Student: What is the target, and where does the binder sit on it?

Tutor: It is a SnoaL-like domain-containing protein from Gammaproteobacteria. The site is mostly a surface of strands, with a few loop residues. The design, a 94-residue minibinder, meets it mainly through helices 3 and 4. Everything said here about structures and binding comes from computational prediction, not measurement.

Student: The target sequence is: MKPLDIANHYFKLSNESDFDEITKMFRDNSTFYSAKHELFLGVNDIMAMQRLHHGSYKQLQWKVKSMEEIKPGIIHFDFDFEGETQAGERIEYSGLEDVVIHAGKIQHIHVRLKDASRR

The starting design is: SLEEAIEEFLEALEAGDPDFTIEEQEETFRELVEEFYDYLEEALENGELVEEAIDLYLMLVLAAEQVGSEEAKKINKKLLKRYAKFIRAIAAAQ

Co-folded model of the target and the binder:
């Protein structure tokens, strides 16, 4: 699969909260840098964070606005996030995400926020 | 430029030249990471996070996986932590 197809599939699975299939996309030593400036080392730590984050919402969705392979094996895209927390609060923000892919697996994910969500 | 040096390194890794030994790959990777640390120090001093810093970081993470040795993994773990510390320092200054 091409890196762009892998990144698209990751977002599809993320919107479905399909943690078992998401887990298969990472290596044991994959890493994740979150928009809260937290570093997660290894697939188990990444998936524990993913389960907690998704589990804090009744409903969530990432909408990809653009997606581009900016360097070989590095996919850059921007997205809008929306969700309803378990307490009923609506959360919306925009972000940028980079996915580092090698040999068909996700090696690293880097997420940051865009200022637009603060309005 | 540092970006060109990293791109050339990635191309050399992809080419799979048997004369480019694992020890040479590790030393080159270490040198590029040290240059990136200098880049980060300058960026922190200027109080700016630039898109180029993120691109350099991501390319180095990819390079670490392509080298794939235990030494490259150790260097990459330090790189990831240093980057996280750098970004937190910039975020705190703003």
């Amino acid at each position: 699969m091409k890196p762009l197809d892998i990144a698209n599939h990751y977002f599809k699975l993320s919107n479905e909260s399909d943690f078992d299939e998401i887990t298969k996309m990472f290596r044991d030593n994959s890493t994740f840098y979150s928009a809260k400036h937290e570093l997660f080392l290894g697939v188990n730590d990444i998936m524990a964070m993913q389960r907690l984050h998704h589990g804090s919402y009744k409903q969530l969705q990432w909408k990809v606005k653009s997606m581009e392979e900016i360097k070989p094996g590095i996919i850059h895209f921007d997205f809008d996030f929306e969700g309803e927390t378990q307490a009923g609060e609506r959360i919306e923000y925009s972000g940028l995400e980079d996915v580092v892919i090698h040999a068909g697996k996700i090696q690293h994910i880097h997420v940051r926020l865009k200022d637009a969500s603060r309005r | 430029s540092l970006e060109e040096a990293i791109e050339e390194f990635l191309e050399a890794l992809e080419a799979g030249d048997p004369d480019f030994t694992i020890e040479e790959q590790e030393e080159t990777f270490r040198e590029l990471v040290e240059e990136f640390y200098d880049y980060l120090e300058e960026a922190l001093e200027n109080g700016e996070l630039v898109e180029e810093a993120i691109d350099l970081y991501l390319m180095l993470v990819l390079a670490a996986e392509q080298v794939g040795s235990e030494e490259a993994k150790k260097i990459n773990k330090k790189l990831l932590k240093r980057y996280a510390k750098f970004i937190r320092a910039i975020a705190a200054a703003q």

Does the binder substitution A72S weaken the hold on the target?

Tutor: Yes, the predicted hold is far weaker. Ala72, in helix 4, has no steady contact with the target, yet with serine the binder cannot be placed reliably. Contacts don't explain this; perhaps serine, more polar and less suited to helices, disturbs the binder's own fold.

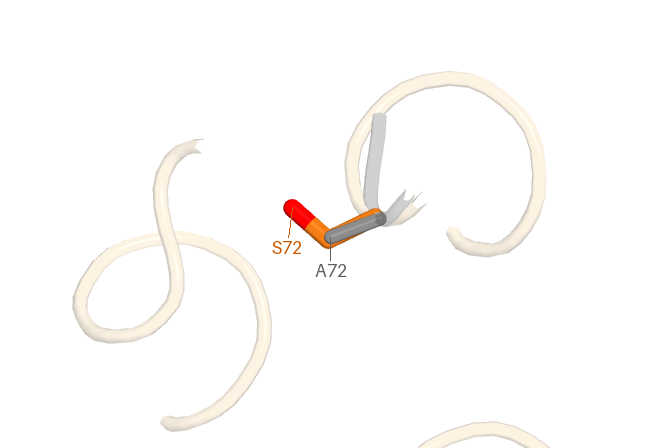
A72S is shown with the old side chain gray and the new one orange; target residues would be blue, but none is close enough to draw. Throughout, dashed lines are the polar contacts of just the one model drawn; the text goes by what most predictions agree on, which may be fewer bonds.

Student: Would Q66M be likely to compromise the hold?

Tutor: Unlikely; it is predicted to tighten. Gln66 in helix 3 rests against the target's His102, as does methionine, whose flexible, nonpolar chain may suit the ring better. The gain comes even though binder Lys77 loses its packing with target Leu41, and binder Arg88 with target His37. This becomes the best design so far.

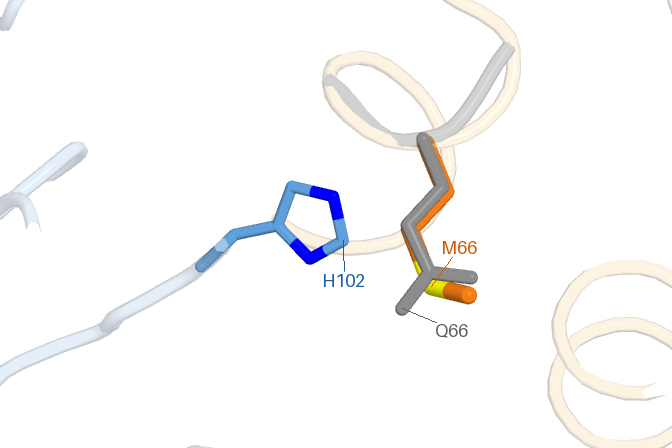
Q66M is shown with the target's His102.

Student: Is adding E51R worth pursuing?

Tutor: No, predicted binding is far worse. Glu51 in helix 3 forms salt bridges with the target's Arg112 and Arg118, whereas the arginine variant has no dependable placement. The likely cause is that attraction between opposite charges turns into repulsion.

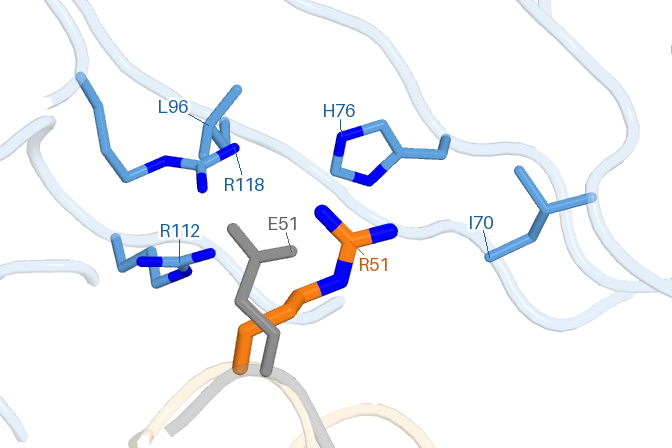
E51R is shown with target residues including Arg112 and Arg118.

Student: True or false: relative to the best design so far, I54L would favor binding.

Tutor: False; modelled binding is about the same. Ile54 in helix 3 lies against the target's His110 and Arg112, while leucine keeps only His110. The packing with Arg112 seems dispensable, but there is no gain, so Ile54 stays.

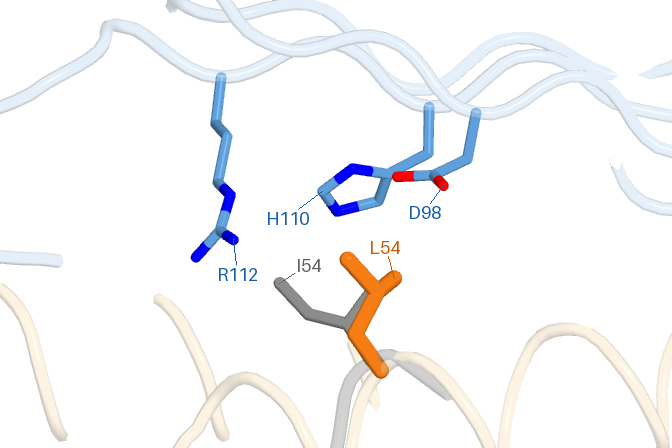
I54L is shown with the target's Asp98, His110 and Arg112.

Student: I87M: good idea or bad idea?

Tutor: Good idea; predicted affinity rises. Both side chains reach from helix 4 to the target's Tyr33. With methionine, binder Ala84 also meets target Leu39, and binder Arg88 and Ala91 pack against target His37. An unbranched side chain may let this stretch of helix settle more snugly. Met87 is carried forward along with Met66.

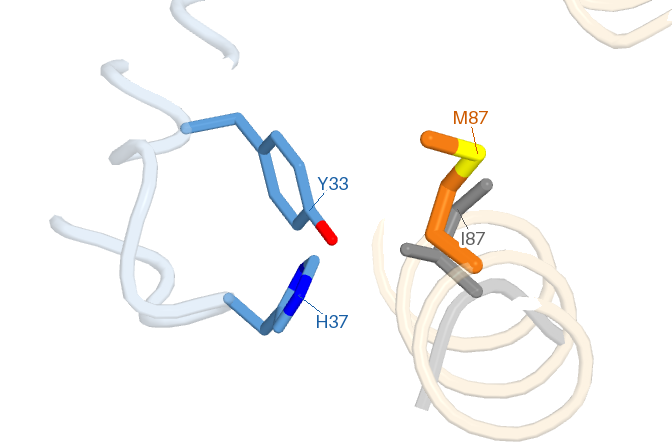
I87M is shown with the target's Tyr33 and His37.

Student: If the L62R variant were built, would it beat the best design so far?

Tutor: Probably not; it is expected to fall far short. Leu62 in helix 3 nestles against the target's Val100 and His102, and with arginine no convincing complex emerges. A long, charged side chain presumably fits poorly against the nonpolar valine.

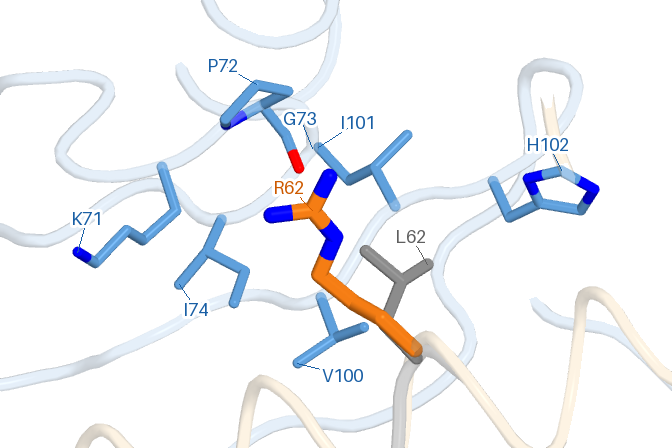
L62R is shown with target residues including Ile74, Val100 and His102.

Student: Does K73S reduce how well the binder holds on?

Tutor: No, the computed hold is essentially unaffected. Lysine and serine at this helix 4 position both only graze the target's loop residue Asn29, so there seems to be little to lose or gain. Lys73 stays.

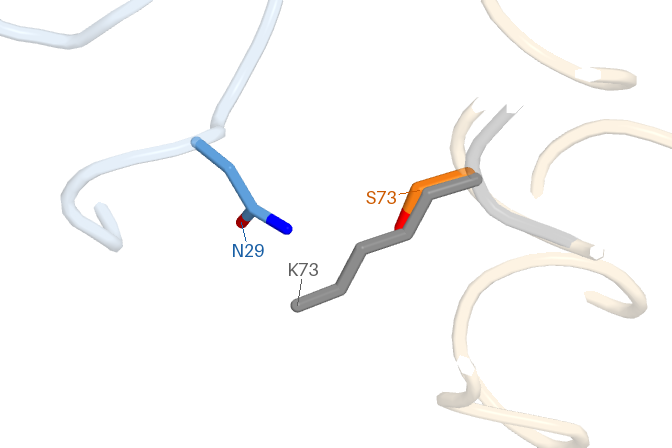
K73S is shown with the target's Asn29.

Student: Would L80D compromise the hold?

Tutor: Yes, severely, according to the prediction. Leu80 in helix 4 covers the target's Thr31 and Leu39, while aspartate leaves the binder's position uncertain. It probably removes hydrophobic packing and puts a charge where shedding water is costly.

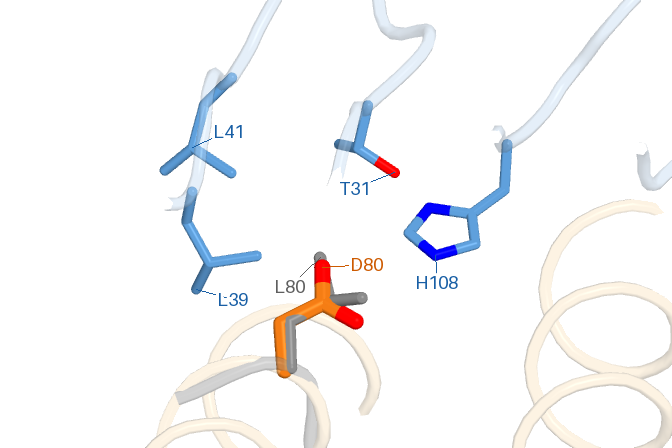
L80D is shown with the target's Thr31, Leu39, Leu41 and His108.

Student: Is this round's substitution, M87H, worth pursuing?

Tutor: No, it is predicted to bind worse. Met87 leans on the target's Tyr33, but histidine meets the target's His37 instead, and binder Ala91 loses its contact there. This suggests that a nonpolar side chain on Tyr33 serves better than a polar ring. Met87 stays.

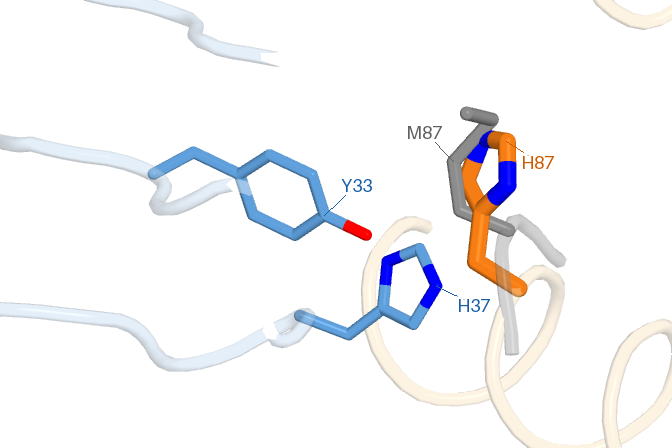
M87H is shown with the target's Tyr33 and His37.

Student: True or false: R88K would favor binding.

Tutor: False; predicted binding hardly moves. Arg88 in helix 4 touches the target's His37 and hydrogen-bonds to its backbone. Lysine keeps the packing without the bond, which therefore appears to add little. Arg88 is retained.

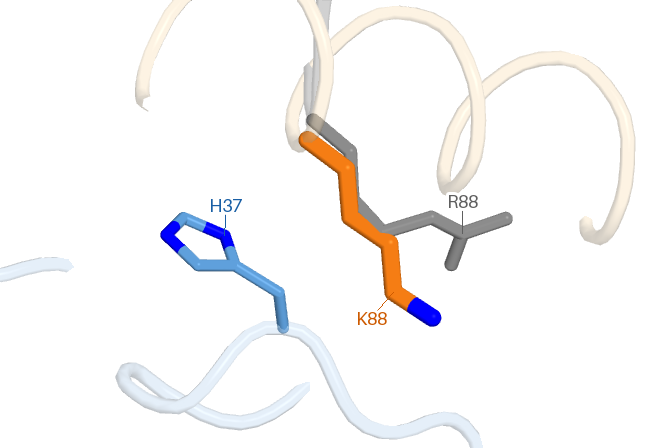
R88K is shown with the target's His37.

Student: What about E3Y, good idea or bad?

Tutor: Neither, really; modelled binding holds steady. Glu3 in helix 1 forms a salt bridge with the target's Lys71. Tyrosine replaces it with a hydrogen bond and packing against the same lysine, and binder Leu62 picks up target Ile74. The exchange brings no clear advantage, so Glu3 stays.

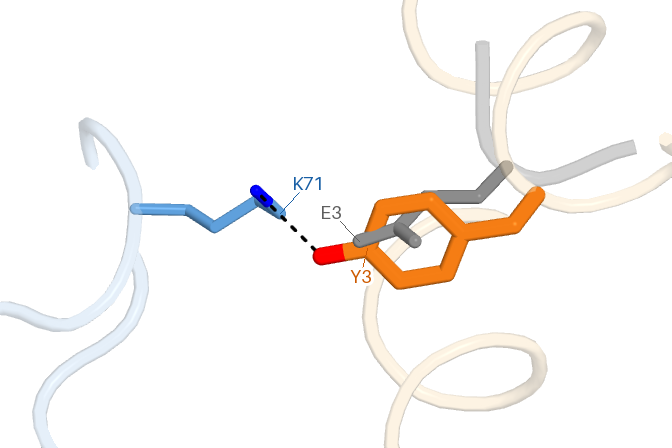
E3Y is shown with the target's Lys71.

Student: Assuming L58Y were built, would it beat the best design so far?

Tutor: Probably not; its predicted binding is far poorer. Leu58 in helix 3 sits among the target's Ile74, Asp98, Val100 and His110. Tyrosine keeps those partners, adds His108 and hydrogen-bonds to Asp98, while binder Met87 gains target His110. However, binder Tyr57 loses its hydrogen bond to His108 and its packing with His110, and binder Tyr83 leaves target Tyr33. The bulky ring seems to make its own contacts at the expense of the surrounding fit.

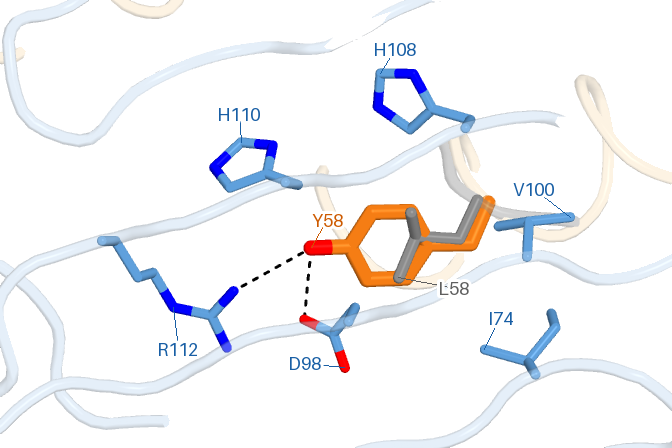
L58Y is shown with target residues including Ile74, Asp98, Val100, His108 and His110.

Student: Does E3K loosen the hold?

Tutor: No, the expected hold is about the same. The salt bridge to the target's Lys71 disappears, and the new lysine finds no lasting partner. Binder Leu62 gains target Ile74, while binder Ile54 and Ala84 lose target His110 and Leu39, respectively. With even a charge reversal tolerated, position 3 looks peripheral. The substitution is not kept.

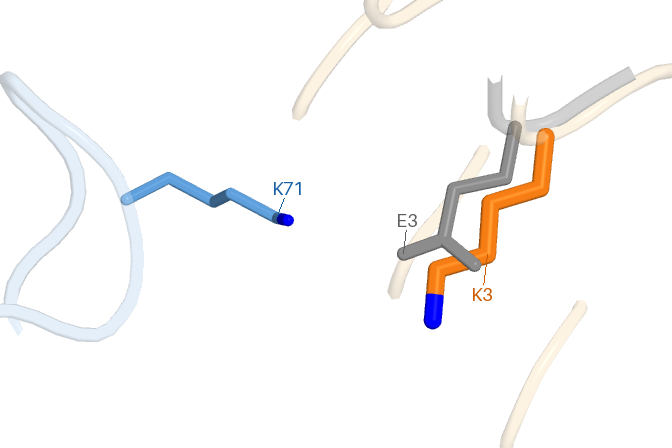
E3K is shown with the target's Lys71.

Student: Would Y83T be likely to compromise binding?

Tutor: Unlikely; predicted binding stays level. Tyr83 in helix 4 contacts the target's Tyr33 and His110 and hydrogen-bonds to the latter, whereas threonine makes no consistent contact. Meanwhile, binder Tyr57 gains a hydrogen bond to His110, and binder Lys77 reaches target Leu41, which may compensate. Tyr83 stays.

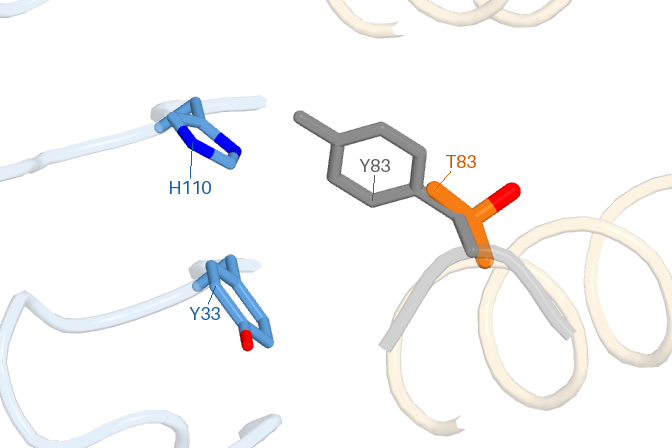
Y83T is shown with the target's Tyr33 and His110.

Student: Is R88L worth pursuing?

Tutor: Not for binding, which is computed to be about unchanged. Leucine still rests on the target's His37, but arginine's hydrogen bond to the backbone goes, as does binder Ala91's contact with His37. Taken with R88K, this suggests that neither the bond nor the positive charge is essential. Arg88 remains.

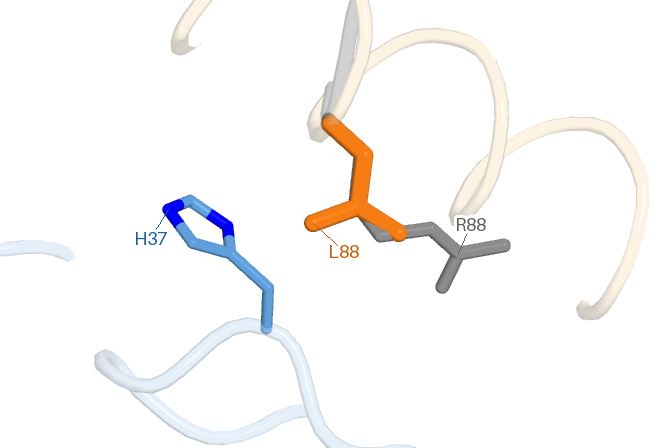
R88L is shown with the target's His37.

Student: True or false: E65L would improve on the best design so far.

Tutor: False; it is predicted to disfavor binding. Glu65 in helix 3 lies against the target's Arg27, His102 and Gln107, with a salt bridge to Arg27. Leucine keeps the packing without the bridge, and binder Ala84 loses target Leu39. A bulky hydrophobic group may sit poorly among these polar residues, though this round alone cannot identify the cause.

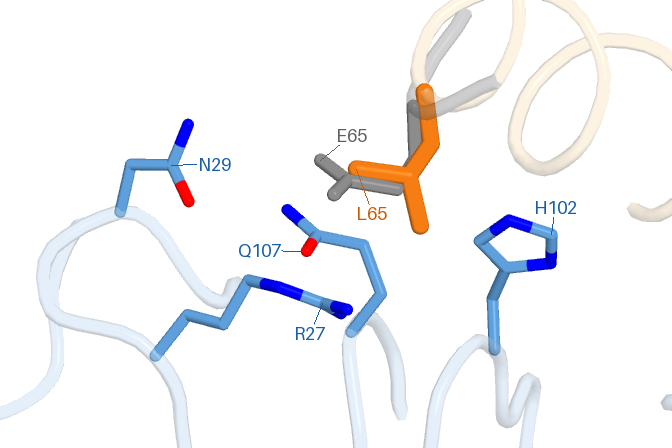
E65L is shown with the target's Arg27, Asn29, His102 and Gln107.

Student: L58E: good idea or bad idea?

Tutor: Bad idea; predicted binding drops sharply. Glutamate keeps leucine's contacts with the target's Ile74, Asp98 and Val100, but loses His110 and brings a negative charge close to Asp98. Binder Asp55 now approaches that aspartate too. Binder Tyr57 loses its hydrogen bond to target His108 and its packing with His110, binder Val61 shifts from His108 to target Gln107, and binder Leu80 gains target Leu41. Repulsion probably contributes, and both replacements for Leu58 disturb Tyr57 in the same way.

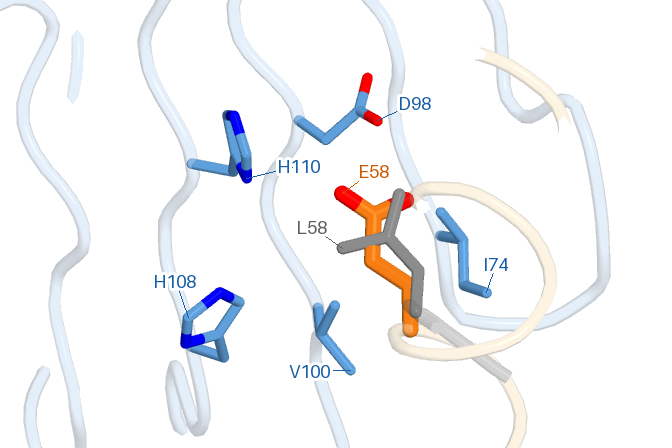
L58E is shown with the target's Ile74, Asp98, Val100, His108 and His110.

Student: If A91I were built, would it outdo the best design so far?

Tutor: Probably not; the prediction puts them even. Alanine and isoleucine both touch the target's His37 from near the end of helix 4. Binder Lys77 gains target Leu41, while binder Arg88 stops packing against His37. The extra bulk appears to bring no net benefit, so Ala91 stays.

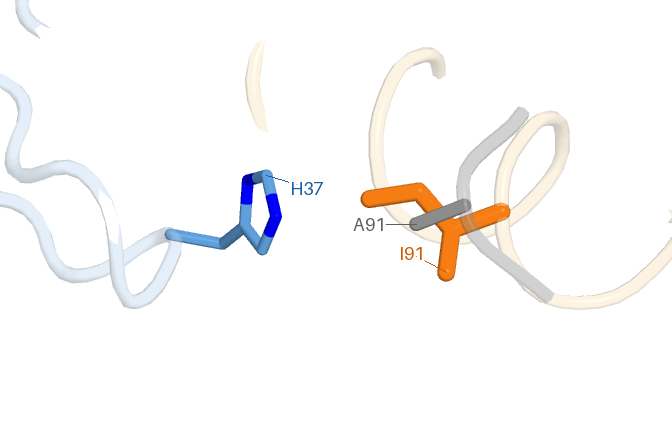
A91I is shown with the target's His37.

Student: Does E65A reduce the hold on the target?

Tutor: No, the modelled hold is much the same. Alanine keeps contact with the target's His102 and Gln107 but gives up Arg27, and binder Ala84 again loses target Leu39. Since the salt bridge can go without clear cost, leucine's setback more plausibly reflects its nonpolar bulk. Glu65 stays.

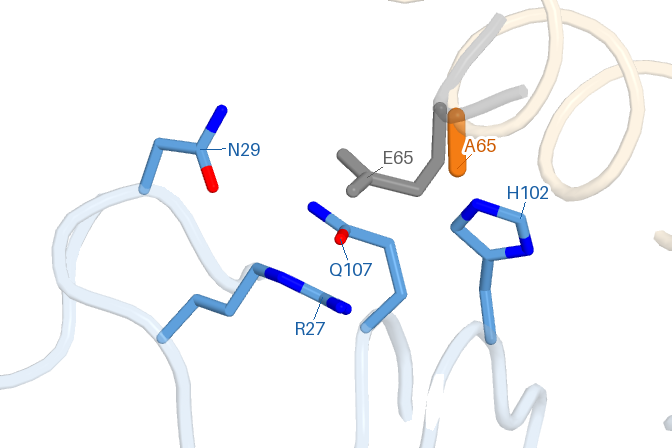
E65A is shown with the target's Arg27, Asn29, His102 and Gln107.

Student: Which design is best overall?

Tutor: The Q66M/I87M design, which has a confidently modelled interface and is predicted to bind far better than the start. Its sequence is: SLEEAIEEFLEALEAGDPDFTIEEQEETFRELVEEFYDYLEEALENGELVEEAIDLYLMLVLAAEMVGSEEAKKINKKLLKRYAKFMRAIAAAQ

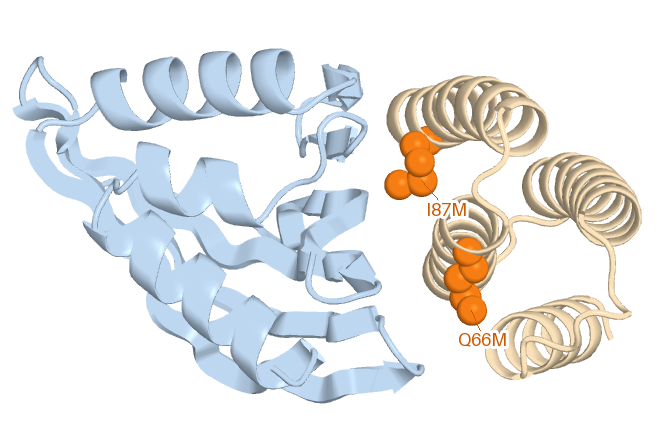
The whole final complex is shown with the target pale blue, the binder pale orange and the Q66M/I87M side chains as orange spheres.

Student: So what does this target want from a binder?

Tutor: The predictions favor leucines at binder positions 58 and 62, over the target's patch around Val100, and at 80, over its Thr31 and Leu39. They also favor glutamate over arginine at 51, facing the target's Arg112. Methionine does best of the residues tried at 66, against target His102, and at 87, against target Tyr33. Binder positions 3, 54, 73, 83, 88 and 91 tolerate the individual substitutions tried, so a visible contact is not always a necessary one.

The predictions argue against a charge in place of those leucines, a large ring at 58, histidine at 87 and serine at 72, even though Ala72 has no steady target partner. At 65, beside the target's polar Arg27, His102 and Gln107, they favor glutamate or a small alanine over leucine.